Fitting a nanobody to a Bacteroidales transposase

How can a binder cover exposed nonpolar side chains when acidic ones lie close around them? Burying the former is generally favorable, but a carboxylate that loses its water needs a new partner. That is the problem posed by this largely helical site on an IS200/IS605 family transposase from Bacteroidales. All structures and binding effects here are computed predictions, and none comes from experiment.

Target sequence: MSYTNLLYHIIFRTKDSLKTINLVNAPLLYNYIFGICRNKSCKLYRIGGVTDHIHIFAGLPPTLCVSDFVKLIKTESNKFMKNHRTEFPKFGGWGTGYCALTYSSRDREMIINYIKQQPEHHLGLGYADELRELLEENDVSYNLDYFDKD

Starting nanobody: QVQLVESGGGLVQAGGSLRLSCAASRRPPLIRNLAWFRQAPGKEREFVAKINWRSGSTTYGDSVKGRFTISRDKGKNTVYLQMDSLKPEDTAVYYCAALFTSRGYIRASDAAYWGQGTQVTVSS

The two are predicted to dock like this:
């Protein structure tokens, strides 16, 4: 019997960081992603974001690699938003790549609260600044020349 | 959970100095700034100073600039406020706050966590 608690904070942006997610209708997107998580035996703890990126905090089963999970989320949510043009009139796709960071269960509530505060957090701050801070805090190396490019 | 505990408050004469400490119960992930706010009787909480936890960059409120110094000790999960040239107008409860935002302009509504506060009284 194997026992796992694999908690991922996952972040990815819209294509070219364009502000294309309507925040009033974003809960429809979040509910759709929740359904994907349930179908893949992932426990969604929190999803949130702003007009140009989203945050997902979820527990993944050991049999699902994070790259497959993110690809599934991007593929299905892209189709969802393009099929709901009234609610998401500006959405033109997701950007290339993603950030995925793991955390212990001790930090779960803090990550949830961080995601809840995304609209306030981004008053005057962009995706690139937030991502750089997260990568540096978690000792992830990055190349600035490729940081925000698709 | 993250708990913030302030200490170092007390009674001091005008022109004197005090050093406040704010200890965090553990290293807080995702906290970008630690800040001091103060609240005088009958007034709203006023921004005093903040420090970016990672970079050490500091910002001060206009009323304390040049007199107060904020610093941190990452090893002790502690932020300090050195208060010099104290005035009776500095009398307040001083609160430590932890913020997820790295934004330069900070309001009390931006705080994710608050300490319980420590009283500073400056007599004439």
């Amino acid at each position: 019997m194997s026992y796992t608690n694999l908690l991922y904070h996952i972040i990815f942006r819209t294509k070219d960081s364009l502000k294309t997610i309507n925040l009033v209708n974003a809960p429809l997107l979040y509910n759709y992603i929740f359904g994907i998580c349930r179908n893949k035996s992932c426990k969604l703890y929190r999803i949130g974001g702003v007009t140009d990126h989203i945050h997902i905090f979820a527990g993944l089963p050991p049999t699902l690699c994070v790259s497959d999970f993110v690809k599934l989320i991007k593929t299905e949510s892209n189709k969802f938003m393009k099929n709901h043009r009234t609610e998401f009139p500006k959405f033109g796709g997701w950007g290339t790549g993603y950030c995925a960071l793991t955390y212990s269960s001790r930090d779960r509530e803090m990550i949830i609260n961080y995601i809840k505060q995304q609209p306030e957090h981004h008053l005057g701050l962009g995706y690139a600044d937030e991502l750089r801070e997260l990568l540096e805090e978690n000792d992830v190396s990055y190349n600035l020349d490729y940081f925000d490019k698709d | 959970q993250v708990q913030l505990v302030e200490s170092g408050g007390g009674l001091v004469q005008a022109g004197g100095s005090l050093r406040l400490s704010c200890a965090a119960s553990r290293r807080p992930p995702l906290i970008r700034n630690l800040a001091w706010f103060r609240q005088a009787p009958g007034k709203e909480r006023e921004f005093v100073a903040k420090i970016n936890w990672r970079s050490g960059s500091t910002t001060y409120g206009d009323s304390v600039k040049g007199r107060f110094t904020i610093s941190r000790d990452k090893g002790k999960n502690t932020v300090y406020l050195q208060m010099d040239s104290l005035k009776p107008e500095d009398t307040a409860v001083y609160y430590c706050a932890a913020l997820f935002t790295s934004r330069g302009y900070i309001r009390a509504s931006d705080a994710a966590y608050w300490g319980q506060g420590t009283q500073v009284t400056v007599s004439s």

Numbering runs sequentially along each chain rather than by an antibody scheme. Each step mutates the nanobody and is compared with the parent, the best design up to that point.

1. Is the predicted effect of S55Y/G104D on affinity positive, negative, or null? Result: Positive, and this becomes the parent. In CDR2, S55 has no lasting contact, whereas the longer tyrosine hydrogen bonds to target E136. CDR3 position 104 makes no steady contact with either side chain. The tyrosine is the likelier contributor, though it is not tested alone.

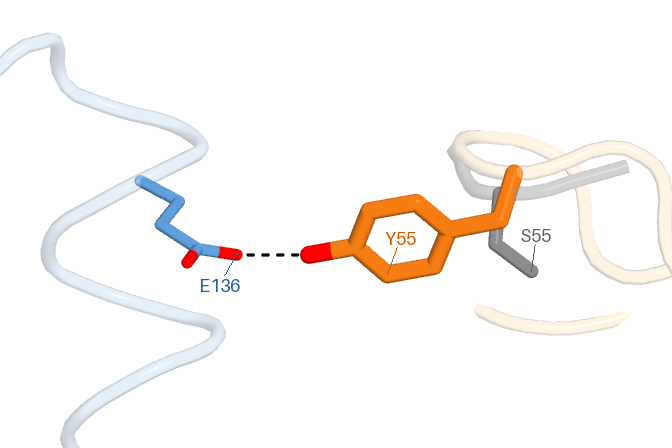
S55Y near target E136, with the old side chain gray, the new one orange and target residues blue. Throughout, dashed lines are the polar contacts of just the one model drawn; some don't hold up in repeat predictions, and the text doesn't count them.

2. After S102A, how well is the binder expected to bind? Result: Probably far less well, so the parent stays. The CDR3 serine hydrogen bonds to target E133, while alanine only grazes target H121, L125 and E133. Contacts shift elsewhere too, with binder I31 leaving target M110. Removing a partner for the carboxylate plausibly costs binding in this setting.

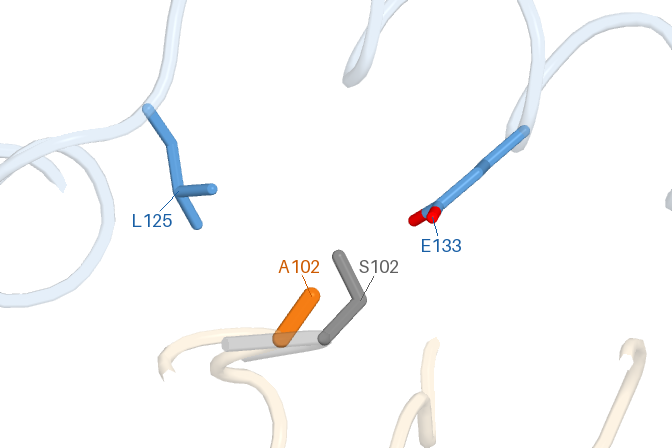
S102A with target L125 and E133.

3. Is predicted binding diminished in the I31P variant? Result: Yes, greatly, and it is discarded. I31 in CDR1 rests against target M110, but the proline variant cannot be placed reliably. Proline may remove that nonpolar contact, distort the loop, or both.

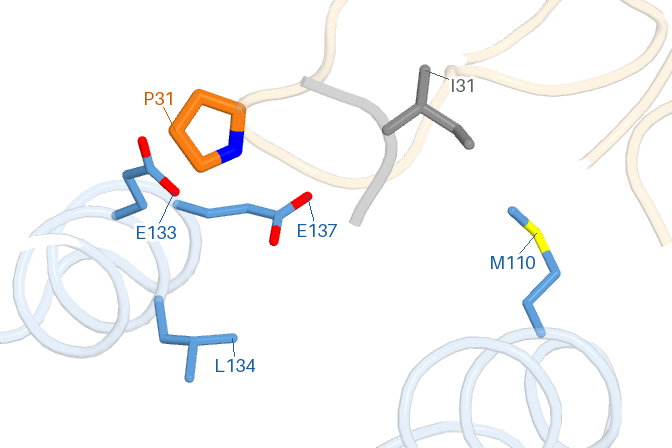
I31P overlaid on the parent's pose, with target M110, E133, L134 and E137.

4. Could R32N/R103T boost predicted binding? Result: No, it likely reduces it sharply and is dropped. In the parent, R32 of CDR1 forms salt bridges with target E133 and E137, and R103 of CDR3 hydrogen bonds to the target backbone at E120 and L123. The variant has no dependable pose. Losing two long, positive side chains beside an acidic surface is a plausible cause.

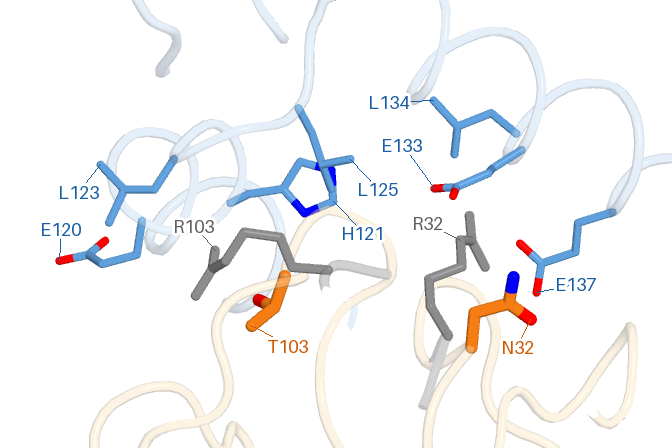
R32N/R103T overlaid on the parent's pose, with target residues including E120, L123, E133 and E137.

5. What is the computed verdict on R54Y/F100L: a help, a hindrance, or neither? Result: A major hindrance, so the parent stands. R54 in CDR2 hydrogen bonds to the backbone of target E136, and F100 in CDR3 lies against target N113, Y114 and Q117. The variant's placement is uncertain, and the loss of charge cannot be separated from that of the ring.

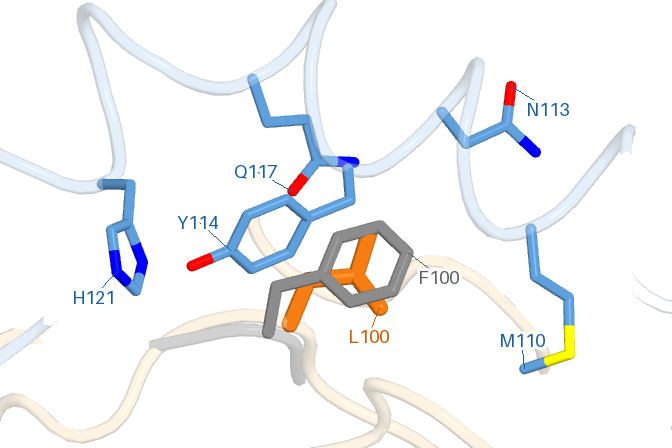
F100L with target M110, N113, Y114, Q117 and H121.

6. Is the modelled effect of R54Y/Y55H/Y113N positive, negative, or null? Result: Strongly negative, and none is kept. Both CDR2 residues that hydrogen bond to target E136 change, as does Y113 in CDR3, which covers target M110 and hydrogen bonds to target N113. No trustworthy pose emerges to show which loss matters most.

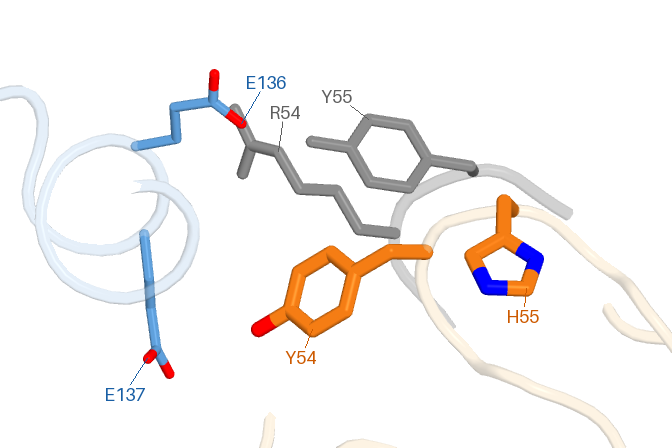
R54Y and Y55H with target E136 and E137.

7. After I31L/R32M/Y113S, how well should the binder bind? Result: Probably much less well, and the parent remains. Two side chains touching target M110 change, and methionine, though long, cannot reproduce the salt bridges of binder R32. These explanations are tentative because the complex is not reliably modelled.

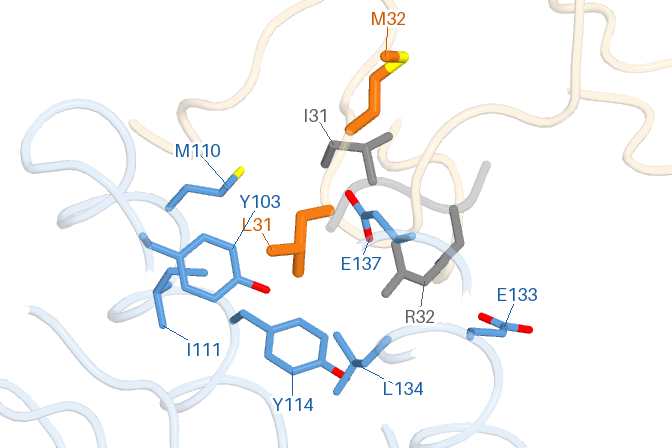
I31L and R32M with target residues including M110, Y114, E133 and E137.

8. Is predicted binding diminished in the P28L variant? Result: No, it is enhanced, giving a new parent. The CDR1 proline sits against target M110, yet leucine only brushes target M110 and E137, and binder R103 loses contacts too. The contacts do not explain this gain.

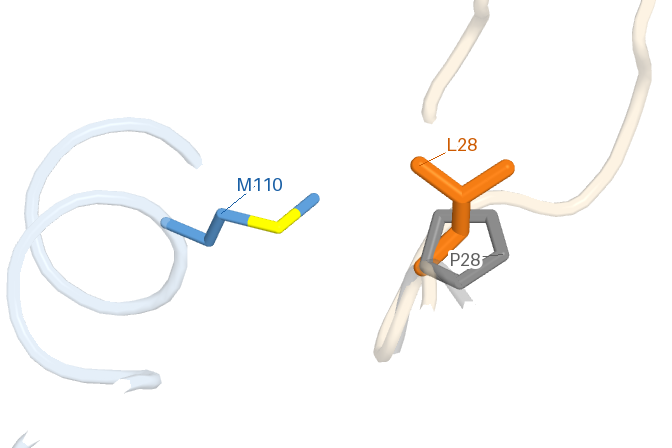
P28L beside target M110.

9. Could R26A/F100M boost computed affinity? Result: No, it likely reduces it and is set aside. R26 in CDR1 forms a salt bridge with target D107 and hydrogen bonds to the backbone of target R106, and alanine does neither. Methionine at binder position 100 keeps contact with target N113 and Y114, trading Q117 for M110. The lost arginine may matter more, but neither mutation is isolated.

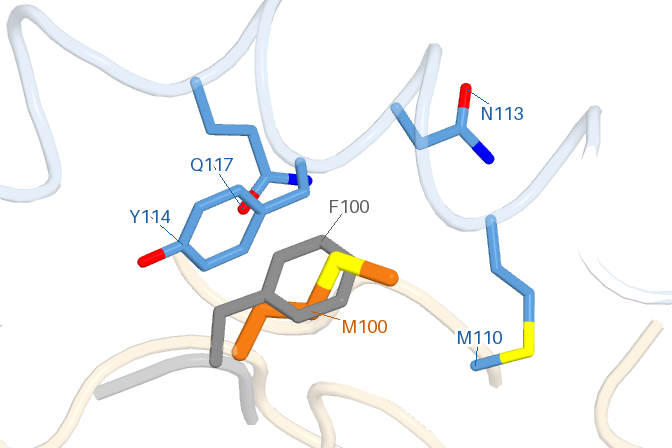
F100M with target M110, N113, Y114 and Q117.

10. Is P29T/Y55I/A112T predicted to be a help, a hindrance, or neither? Result: A hindrance, so the parent holds. T29 in CDR1 keeps proline's contacts, reaches target Y103 and hydrogen bonds to target D107. T112 in CDR3 meets target N113, where alanine only skimmed Q117. However, binder I55 loses the hydrogen bond to target E136, which may outweigh these additions.

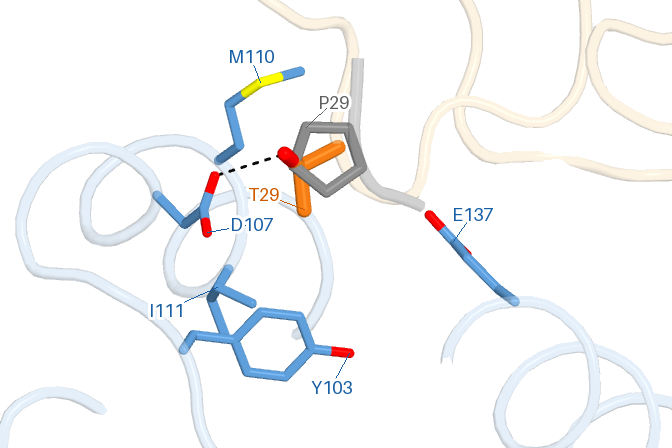
P29T with target Y103, D107, M110, I111 and E137.

11. On the parent that now carries L28, is the predicted effect of S102A positive, negative, or null? Result: Negative, and serine stays. The hydrogen bond to target E133 again disappears, leaving only glancing contact with target L125 and E133. A salt bridge gained between binder R54 and target E136 apparently does not compensate.

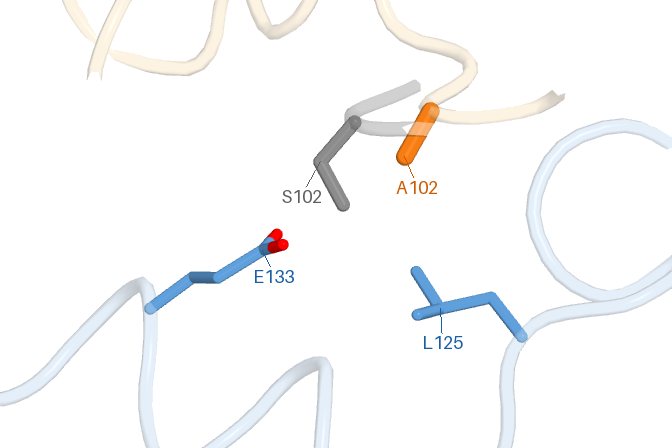
S102A beside target L125 and E133.

12. After P29I/N52R/S102A, how well is the binder expected to bind? Result: Probably better, and all three enter the new parent. Binder I29 extends proline's contacts with target D107 and M110 to Y103 and I111. In CDR2, R52 forms a salt bridge with target E133, where asparagine had no stable contact. Binder A102 now rests against target L125 and makes a backbone-to-backbone hydrogen bond with L123. Binder R32 also shifts, giving up target E137 for Y114 and L125. Perhaps R52 makes the serine dispensable by partnering E133, though no mutation can take sole credit.

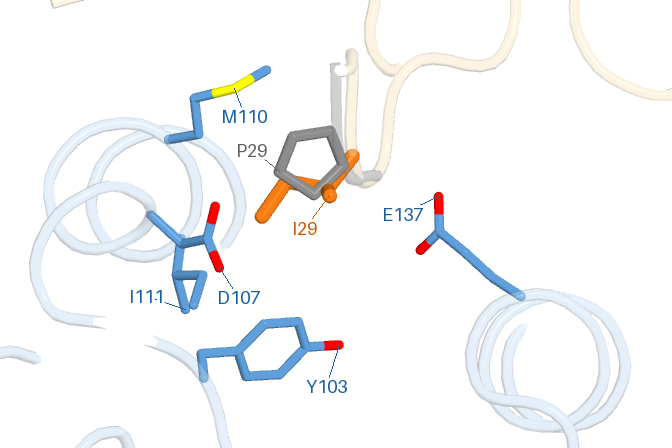
P29I with target Y103, D107, M110, I111 and E137.

13. Is modelled binding diminished in the L28V/Y55S variant? Result: Yes, and it is not retained. Binder position 28 makes only marginal contact either way. Serine at binder position 55 loses tyrosine's contact with target E133 and its hydrogen bond to E136, probably through lack of reach, which agrees with step 1.

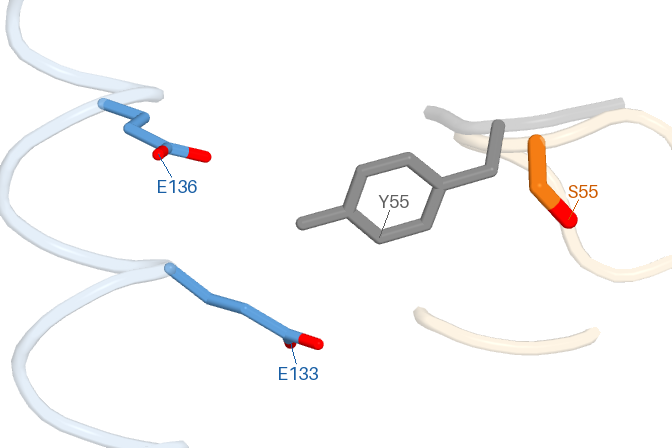
Y55S with target E133 and E136.

14. Could I31K/R32N/R103I boost predicted affinity? Result: No, it likely falls steeply, and the parent is unchanged. Lysine puts a charge where binder I31 meets target M110, and asparagine cannot keep the salt bridge from binder R32 to target E133. Binder R103 is only lightly engaged by now, so suspicion falls on CDR1, although the variant lacks a credible pose.

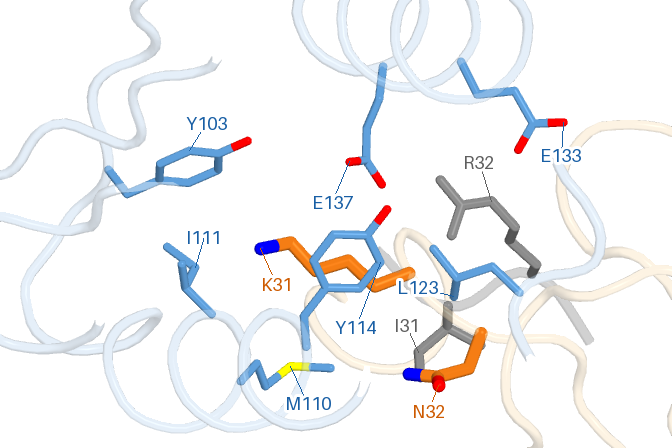
R32N and I31K overlaid on the parent's pose, with target residues including M110, Y114 and E133.

15. What is the computed verdict on R32I: a help, a hindrance, or neither? Result: A large hindrance, so arginine stays. It lies against target Y114 and L125, hydrogen bonds to Y114 and pairs with E133, while isoleucine keeps no consistent contact. Binder L30 also loses its backbone hydrogen bond to target E137. This single mutation suggests that the position needs both reach and positive charge.

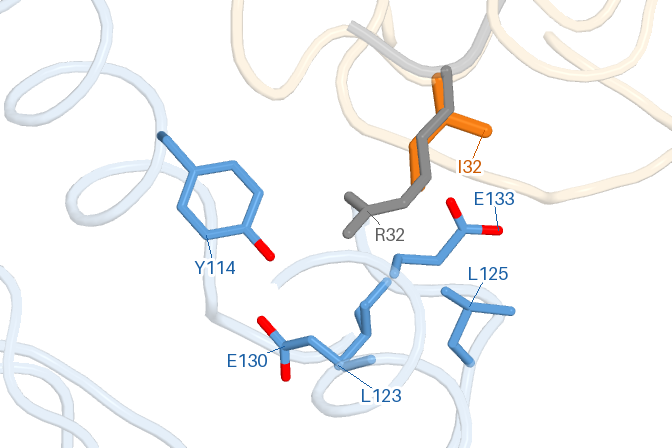
R32I with target Y114, L123, L125, E130 and E133.

16. Is the predicted effect of L28F positive, negative, or null? Result: Essentially null, and leucine is kept. Leucine skims target M110 and E137, and phenylalanine only E137. The larger ring seems to find nothing further to grip.

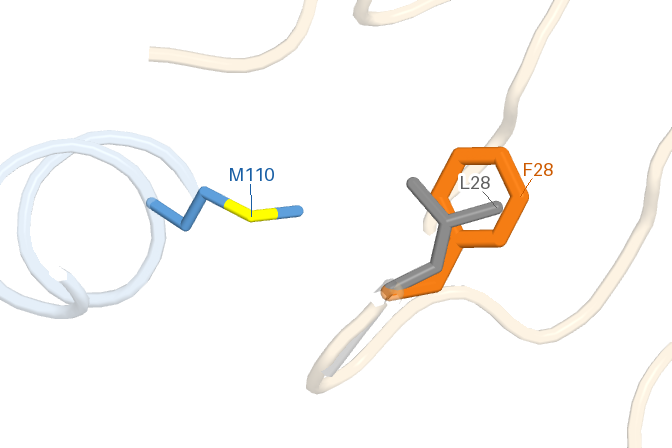
L28F beside target M110.

17. After I31L/R32N/Y55S, how well should the binder bind? Result: Probably far less well, and the variant is dropped. It alters the side chain against target M110 and removes two that engage target E133. With no reliable pose, the blame is uncertain, but step 15 suggests that losing binder R32 could suffice.

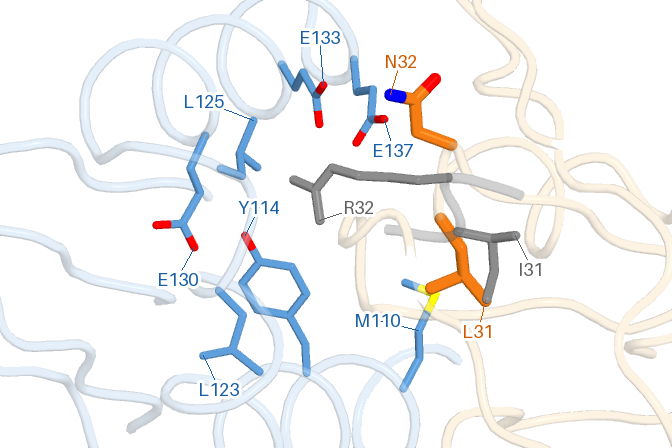
R32N and I31L with target residues including M110, Y114, L125 and E133.

18. Is predicted binding diminished in the I29P/R54P/Y55Q variant? Result: Yes, so the parent stays. Binder P29 touches only target M110, giving up Y103, D107 and I111. Binder P54 and Q55 no longer hold target E136, and binder R32 swings from target Y114 and L125 back toward E137. Weakened contacts in both CDR1 and CDR2 probably share the cost.

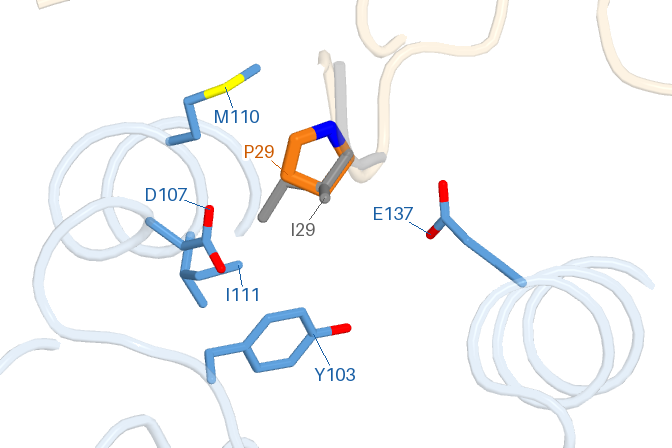
I29P with target Y103, D107, M110, I111 and E137.

The best design overall comes from step 12 and carries P28L/P29I/N52R/S55Y/S102A/G104D. It is predicted to bind far better than the starting nanobody, and its interface is modelled with confidence.

Final nanobody: QVQLVESGGGLVQAGGSLRLSCAASRRLILIRNLAWFRQAPGKEREFVAKIRWRYGSTTYGDSVKGRFTISRDKGKNTVYLQMDSLKPEDTAVYYCAALFTARDYIRASDAAYWGQGTQVTVSS

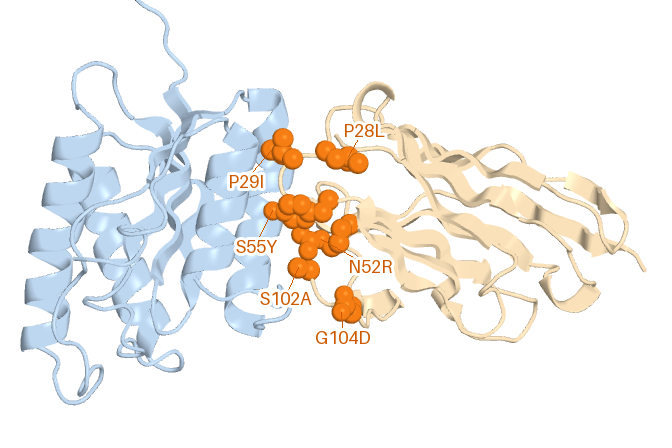
The whole final complex, with the target pale blue, the binder pale orange and side chains that differ from the start as orange spheres.

What does this target want from a binder? The predictions favor nonpolar cover for target Y103, M110, I111 and Y114, supplied by binder I29, L30, I31, F100 and Y113. For the acidic residues they favor long hydrogen bond donors, especially arginine: binder R32 and R52 pair with target E133, while binder R54 and Y55 hold target E136. The support is firmest for binder R32 and I31, each tested alone; most other preferences rest on combined mutations.

Binder position 28 does better with leucine than proline and accepts phenylalanine, despite little contact. Alanine at binder position 102 is favored only alongside I29 and R52. The predictions argue against proline at binder position 31, against trading binder R32 for a neutral side chain, and against taking a partner from target E133 or E136 without supplying another.